The target was a PIN domain-containing protein from Bacteroidota.

Target sequence: MAFKVFCDANFLLDLTLKRAAFSDVSIVMQAAINRDIEACTTPAILHIASYFLAKAHNSATAKAIIRALLNDVTIIDCSHATAVVAVNSAITDVEDALQYYSALAHNVDYFISGDAGLKKVALPQLPVLTAKALLPLLP

Starting nanobody, numbered sequentially along the chain: QVQLQESGGGLVQPGGSLRLSCAASGDISRFIFMGWYRQSPGKQRELVATITVDGLIYHVYSVKGRFTISRENAKNAWYLQMNSLKPEDTGVYYCHAYTLFVPESWGQGTQVTVSS

Predicted structure:
Amino acid sequence: MAFKVFCDANFLLDLTLKRAAFSDVSIVMQAAINRDIEACTTPAILHIASYFLAKAHNSATAKAIIRALLNDVTIIDCSHATAVVAVNSAITDVEDALQYYSALAHNVDYFISGDAGLKKVALPQLPVLTAKALLPLLP
Amino acid sequence: QVQLQESGGGLVQPGGSLRLSCAASGDISRFIFMGWYRQSPGKQRELVATITVDGLIYHVYSVKGRFTISRENAKNAWYLQMNSLKPEDTGVYYCHAYTLFVPESWGQGTQVTVSS
Repeated sequence: MAFKVFCDANFLLDLTLKRAAFSDVSIVMQAAINRDIEACTTPAILHIASYFLAKAHNSATAKAIIRALLNDVTIIDCSHATAVVAVNSAITDVEDALQYYSALAHNVDYFISGDAGLKKVALPQLPVLTAKALLPLLP
Repeated sequence: QVQLQESGGGLVQPGGSLRLSCAASGDISRFIFMGWYRQSPGKQRELVATITVDGLIYHVYSVKGRFTISRENAKNAWYLQMNSLKPEDTGVYYCHAYTLFVPESWGQGTQVTVSS
């Protein structure tokens, strides 16, 4: 069963900068490579990740890493209608609201984030999990 | 699993040249970029040069115009041509390969000594 997950900026940076959660996020991404799950993110998250990758390396290397990510992580859009719904939601942080409601509009099954505030206000149909918490649910 | 093996280090006079080679074995299909780092005595390991699998090249400012990174796809190898060597280029040079979904690969290092 191929369910769909949303990858936030910390997920992508843990993977690409080999940070402390690398082992967890790499397992999730291996499932996406194998097409056992679908992984997605937004242009805004990709922008944030590319900024930090360029600081850690350089622009050419960051571009090469982003190109490799896009082989296995798809980009979902945020429509005007979705943005209006998001900013009128219970989610206080506008960026979190835009990402969460974009994921919701694209039938994402799990939102991967360590943000406890977002988890607290998450809707039942789109739960917020850490990458570690997601591991037992992988096919 | 990828294994990297450096060669080409040694002792050279200021103004001289060396060519470092890195040979990769194992599954190289997932390389995104490869490069060279160096560690001078008493300093942290620092980037020297990178080359992406699609050929984009970066050299740090201190070596620009003197060092040239290149790769040879048929041999799964990349090189660092080091010209106009200075005493401050002395250090251990490490080849490096980056893959997205596994830990990065490093060589064991090769000593470059530029004696004044």

Every structure and outcome here was computed, and none was measured.

## Round 1: I32T/Y98V

We began with I32T/Y98V. The binder's Ile32, in CDR1, lay against the target's Ala64, Ile65 and Ala68. Its Tyr98, in CDR3, hydrogen-bonded to the target's Thr16 backbone and touched Lys18 and Ile65.

Predicted target engagement fell relative to the baseline, our best design so far. No reliable pose emerged. Both side chains shrank, perhaps uncovering the target's Ile65, and valine had no hydroxyl to offer.

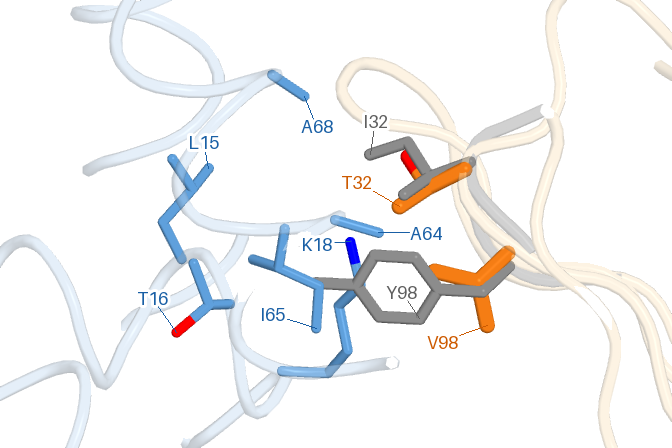
I32T/Y98V overlaid on the baseline pose near the target's Thr16, Lys18 and Ile65, with old side chains gray, new ones orange and target residues blue. Dashes in these pictures mark polar contacts in a single prediction; the text follows the consensus of the predictions, so the two can differ.

## Round 2: F33L/P103Y

The binder's Phe33, in CDR1, covered the target's Thr61 and Ile65, while its Pro103, in CDR3, rested on the target's Phe22.

F33L/P103Y appeared detrimental to predicted binding. The model could not place this variant with confidence. Losing proline may have loosened CDR3, though the smaller residue at 33 could also have mattered.

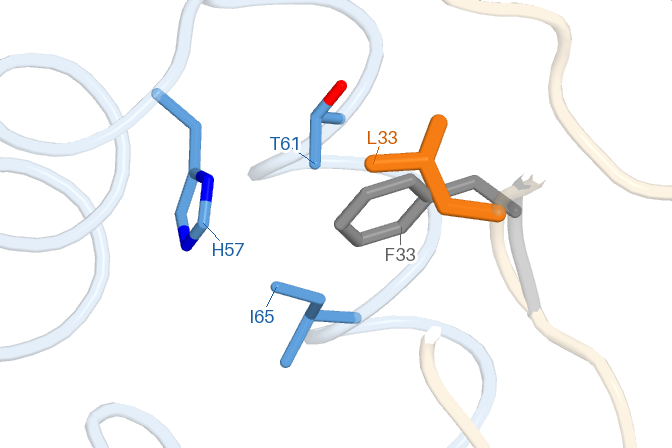
F33L overlaid on the baseline pose beside the target's His57, Thr61 and Ile65.

## Round 3: F33N/T50S

Next, F33N replaced that same ring over the target's Thr61 and Ile65, and T50S trimmed a CDR2 threonine that grazed the target's Asn58 and Thr61.

Here, predicted binding was essentially unaffected, and the baseline stayed. Asn33 gave up the target's Ile65 but hydrogen-bonded to Thr61, plausibly an even trade, while Ser50 remained marginal. Elsewhere, the binder's Tyr98 settled against the target's Thr16, and its Leu100 left the target's Leu15.

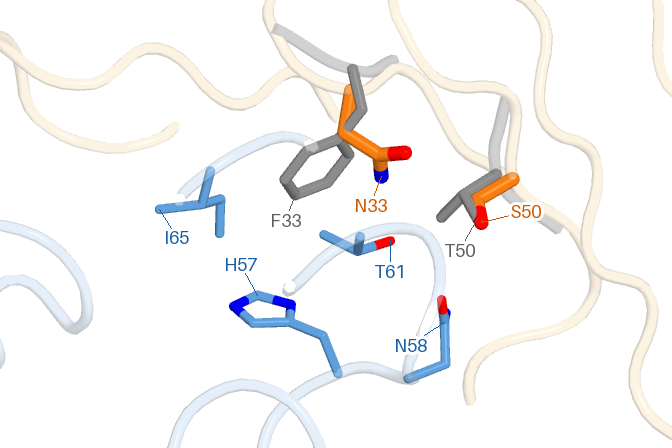
F33N/T50S beside the target's His57, Asn58, Thr61 and Ile65.

## Round 4: T50S/Y98L

The lightly engaged Thr50 again became serine, now alongside Y98L, which replaced the binder's tyrosine at the target's Thr16, Lys18 and Ile65.

This pair was a predicted setback, with no dependable pose. Since T50S had been tolerated in another pairing, suspicion fell on losing the tyrosine's ring and hydroxyl, although Y98L was not tested alone.

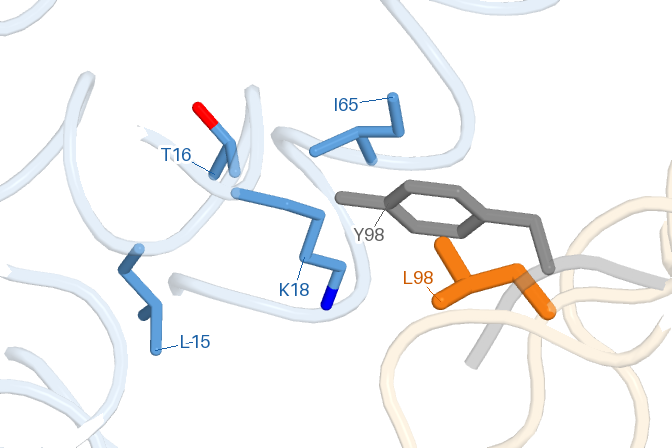
Y98L overlaid on the baseline pose near the target's Thr16, Lys18 and Ile65.

## Round 5: D54P/L100D

The binder's Asp54, in CDR2, formed a salt bridge with the target's Arg67. Its Leu100, in CDR3, nestled among the target's Leu15, Thr16, Ala68 and Leu69, with a backbone hydrogen bond to Lys18.

D54P/L100D reduced modelled engagement and left the pose uncertain. Removing a salt bridge or pushing a charge into a greasy patch could each have explained that.

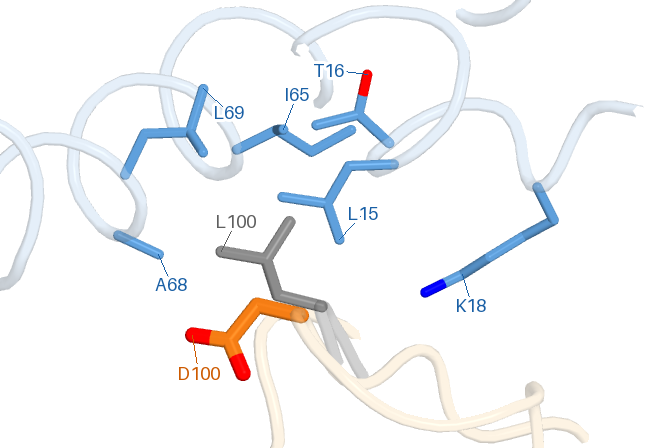
L100D among the target's Leu15, Thr16, Ala68 and Leu69.

## Round 6: I32F/T50R

Both substitutions added bulk to the binder: I32F where isoleucine met the target's Ala64, Ile65 and Ala68, and T50R where threonine skimmed Asn58 and Thr61.

The pair appeared to harm predicted binding. Without a trustworthy pose, crowding against the target's helix was only a guess.

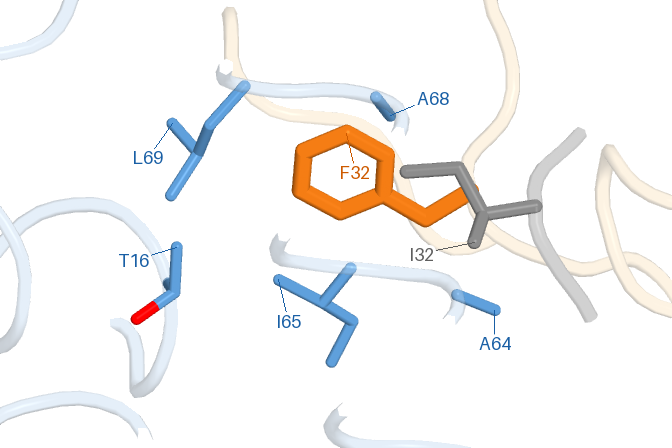
I32F near the target's Ala64, Ile65 and Ala68.

## Round 7: T50I/L100V

T50I removed the binder's hydroxyl near the target's Asn58 and Thr61, and L100V shortened the leucine that reached Leu15, Thr16, Ala68 and Leu69.

With these substitutions, predicted binding suffered, and no convincing complex formed. Valine kept the hydrophobic character but may have lacked the reach; Ile50 could also have contributed.

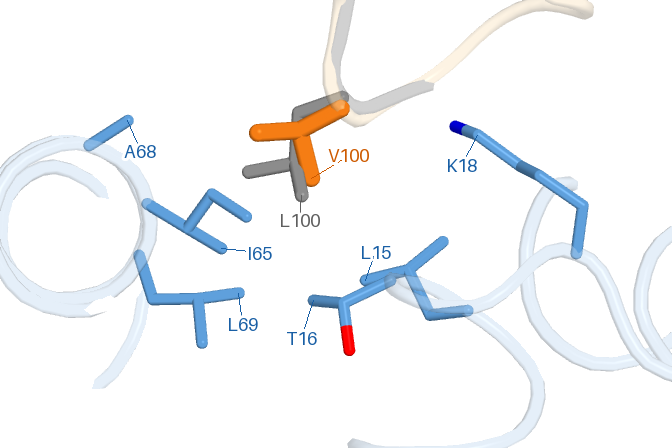
L100V facing the target's Leu15, Ala68 and Leu69.

## Round 8: L100H/E104K

L100H put a polar ring where the binder's leucine met the target's Leu15, Ala68 and Leu69. E104K reversed a CDR3 charge that only brushed the target's Lys18.

The prediction was a setback, and the pose was unresolved. Histidine may have suited the nonpolar patch poorly, and the new lysine may have repelled the target's.

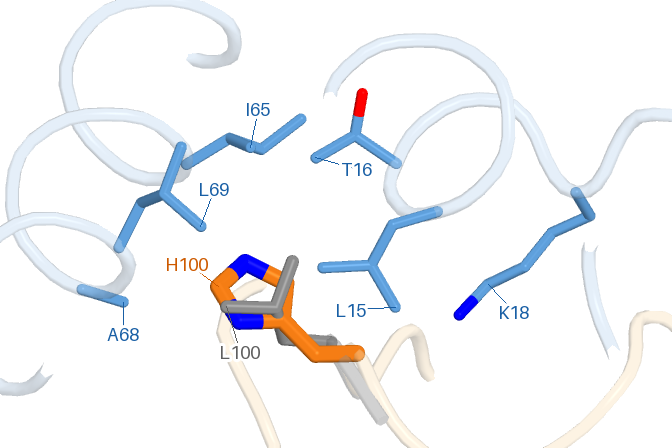
L100H near the target's Leu15, Lys18, Ala68 and Leu69.

## Round 9: Y58K/V102A

The binder's Tyr58, in CDR2, leaned on the target's Asn58. Its Val102, in CDR3, hydrogen-bonded through the backbone to the target's Lys18.

Predicted engagement for Y58K/V102A was comparable to the baseline, which we kept. Both contacts survived, suggesting that neither needed the original side chain. The binder's Phe33, Thr50 and Thr52 picked up contacts with the target's His57, Thr61 and Ala60, respectively, without evident benefit.

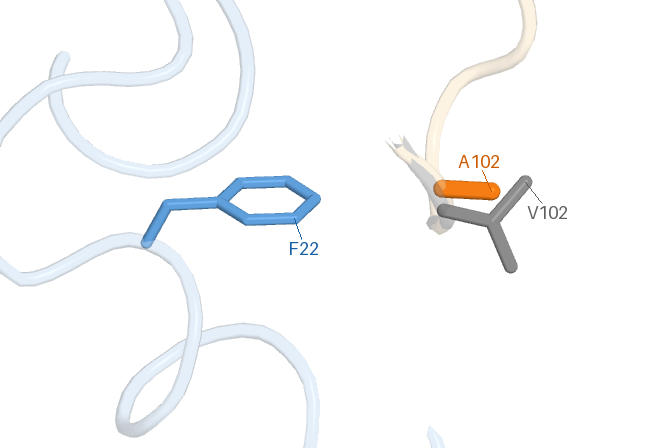
V102A beside the target's Phe22.

## Round 10: L56F/F101Y

The binder's Leu56, in CDR2, touched the target's Ala60, and its Phe101, in CDR3, lay across the target's Leu15, Met29 and Ile33.

L56F/F101Y appeared strongly beneficial to predicted binding and became the baseline. Phe56 still touched Ala60. Tyr101 kept the ring's contacts and also reached the target's Asp72 with a hydrogen bond. Tyrosine plausibly suited a hydrophobic patch with an acidic rim, though the gain belonged to the pair.

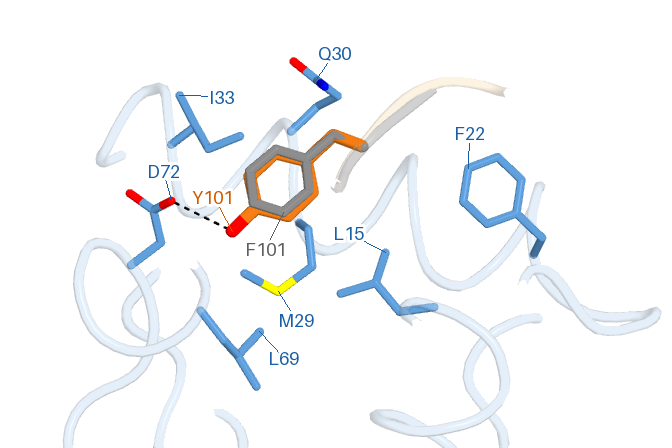
F101Y among the target's Leu15, Met29, Ile33 and Asp72.

## Round 11: Y58S/T99E

Y58S shrank the binder's side chain against the target's Asn58. T99E changed a CDR3 residue whose backbone bonded to the target's Lys18.

On this pair, predicted binding improved, and we carried both forward. Ser58 hardly reached the asparagine, and Glu99 kept the backbone bond. The contacts did not explain the gain, although longer-range attraction to the target's Lys18 was possible.

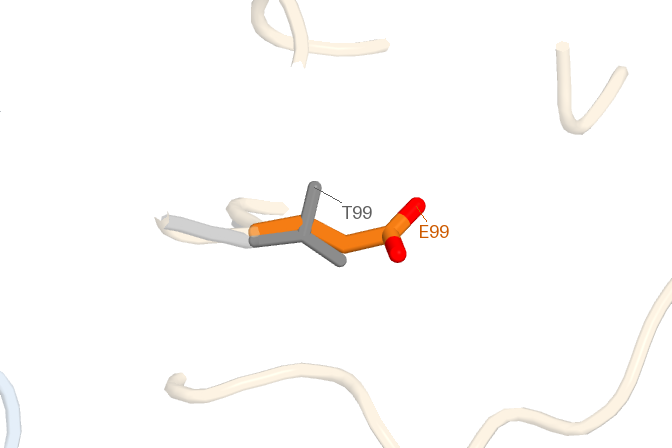
T99E, with no target residue close enough to be drawn.

## Round 12: F56D/E104D

In the baseline, the binder's Phe56 sat on the target's Ala60, and its Glu104 lay against the target's Lys18.

F56D/E104D was a predicted improvement and became the baseline. Asp56 largely withdrew from Ala60, while Asp104 formed a salt bridge with Lys18, perhaps because the shorter acid placed its charge better. The binder's framework Leu47 met the target's His57, and its Thr50 and Thr52 met Thr61, although Leu100 lost its backbone bond to Lys18. Neither substitution could be credited alone.

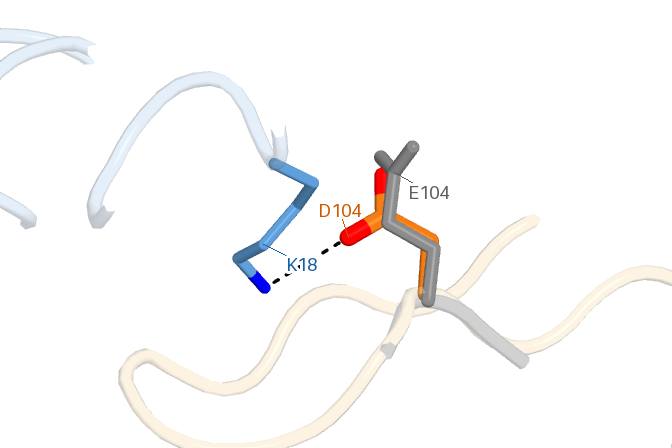
E104D beside the target's Lys18.

## Round 13: Y98L/Y101R

Two binder tyrosines changed together. Tyr98 had engaged the target's Thr16, Lys18 and Ile65, while Tyr101 had covered Leu15, Met29 and Ile33 and bonded to Asp72.

Modelled engagement dropped far below the baseline. Leu98 scarcely reached its neighbours, and Arg101 kept only the target's Ile33, forming no salt bridge with Asp72. Losing both rings and their hydrogen bonds probably explained the size of the drop.

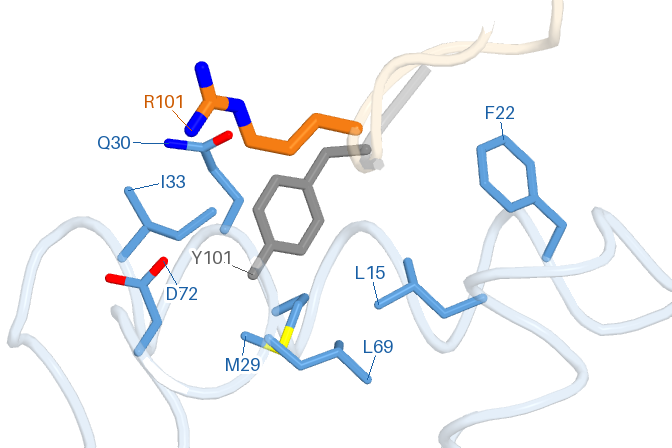
Y101R near the target's Leu15, Met29, Ile33 and Asp72.

## Round 14: T50P/L100I

By now the binder's Thr50 hydrogen-bonded to the target's Asn58 and touched Thr61, while its Leu100 contacted Leu15, Ala68 and Leu69.

T50P/L100I appeared detrimental to predicted binding. Ile100 retained those partners and added the target's Ile65, but Pro50 lost the hydrogen bond, and the binder's Leu47 and Thr52 lost His57 and Thr61, respectively. Proline may have disturbed that side of the interface, though isoleucine's different branching could not be excluded.

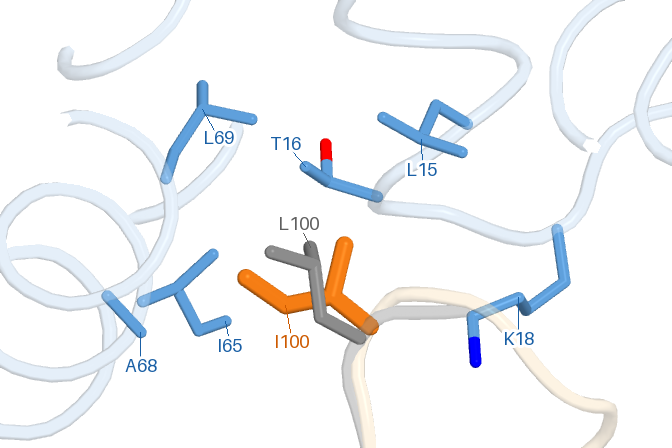
L100I among the target's Leu15, Ile65, Ala68 and Leu69.

## Round 15: L100T/Y101F

L100T shortened the binder's leucine at the target's Leu15, Ala68 and Leu69. Y101F removed the hydroxyl bonded to the target's Asp72.

With this pair, predicted binding suffered. Thr100 regained the backbone bond to the target's Lys18 but lost Ala68 and Leu69. Phe101 still covered its patch, without the hydrogen bond, and the binder's Thr50 and Leu47 lost their contacts. Either the missing hydroxyl or the thinner packing could have been responsible.

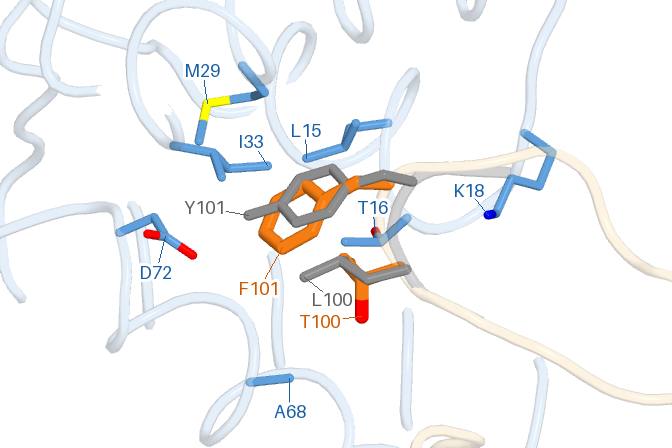
L100T/Y101F near the target's Leu15, Met29, Ile33, Ala68 and Asp72.

## Round 16: T52N/Y98H

The binder's Thr52, in CDR2, fitted against the target's Ala60, Thr61 and Ala64. Its Tyr98 bonded to the target's Thr16 backbone and touched Lys18 and Ile65.

T52N/Y98H amounted to a predicted setback. Asn52 made only glancing contact, and His98 kept just Lys18, suggesting that a smaller ring could not span the site. The binder's Phe33, Leu47 and Thr50 also lost interactions, which gains elsewhere apparently did not offset.

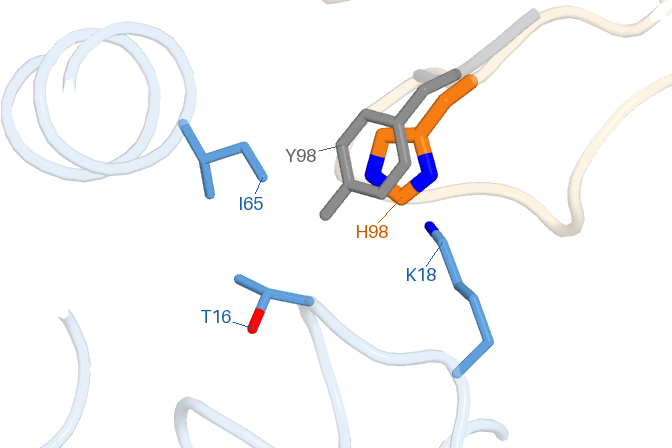
Y98H near the target's Thr16, Lys18 and Ile65.

## Round 17: S58G/Y101E

The binder's Ser58 touched the target's Asn58, and its Tyr101 spanned the target's Leu15, Met29, Ile33 and Asp72.

S58G/Y101E lowered predicted engagement. Gly58 was nearly out of contact, and Glu101 retained only Ile33. Glutamate likely covered the hydrophobic patch poorly and may have been repelled by Asp72.

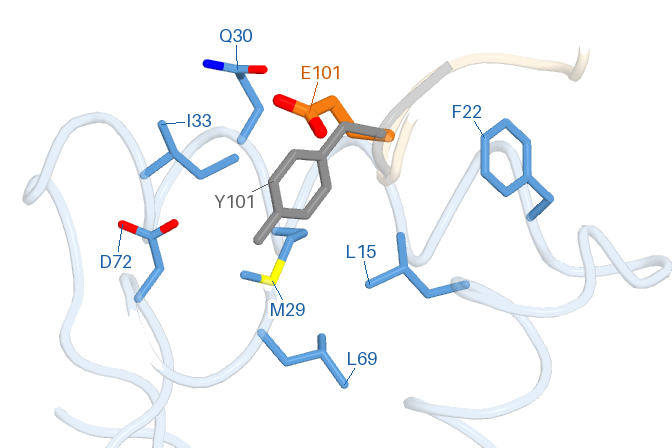
Y101E near the target's Leu15, Met29, Ile33 and Asp72.

## What the predictions favored

The best design came from round 12 and carried L56D/Y58S/T99E/F101Y/E104D. It had a confidently modelled interface and far better predicted binding than the start.

Final sequence: QVQLQESGGGLVQPGGSLRLSCAASGDISRFIFMGWYRQSPGKQRELVATITVDGDISHVYSVKGRFTISRENAKNAWYLQMNSLKPEDTGVYYCHAYELYVPDSWGQGTQVTVSS

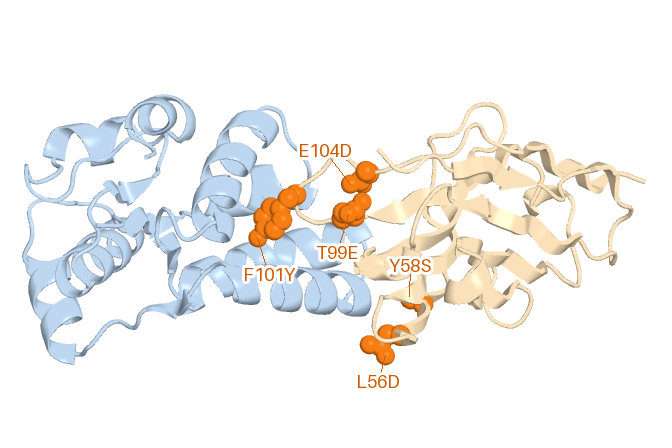
The final complex, with the target pale blue, the binder pale orange and side chains that differ from the start as orange spheres.

Because substitutions came in pairs, these preferences remained inferences. In CDR3, the predictions favored tyrosine at 98 to reach the target's Thr16 backbone, leucine at 100 against Leu15, Ala68 and Leu69, and tyrosine at 101 to cover Leu15, Met29 and Ile33 while bonding to Asp72. Around the target's Lys18, they favored backbone hydrogen bonds from 99 and 102 and acidic side chains at 99 and 104.

Along the target's helix, the favored binder kept hydrophobic Ile32 and Phe33, compact threonines at 50 and 52, and Asp54 opposite the target's Arg67. Pro103 stayed on the target's Phe22. Binder positions 56, 58 and 102 seemed more forgiving.

The predictions argued against charged residues at 100 or 101, smaller side chains at 98 or 100, a positive charge at 104, and proline at 50 or 54.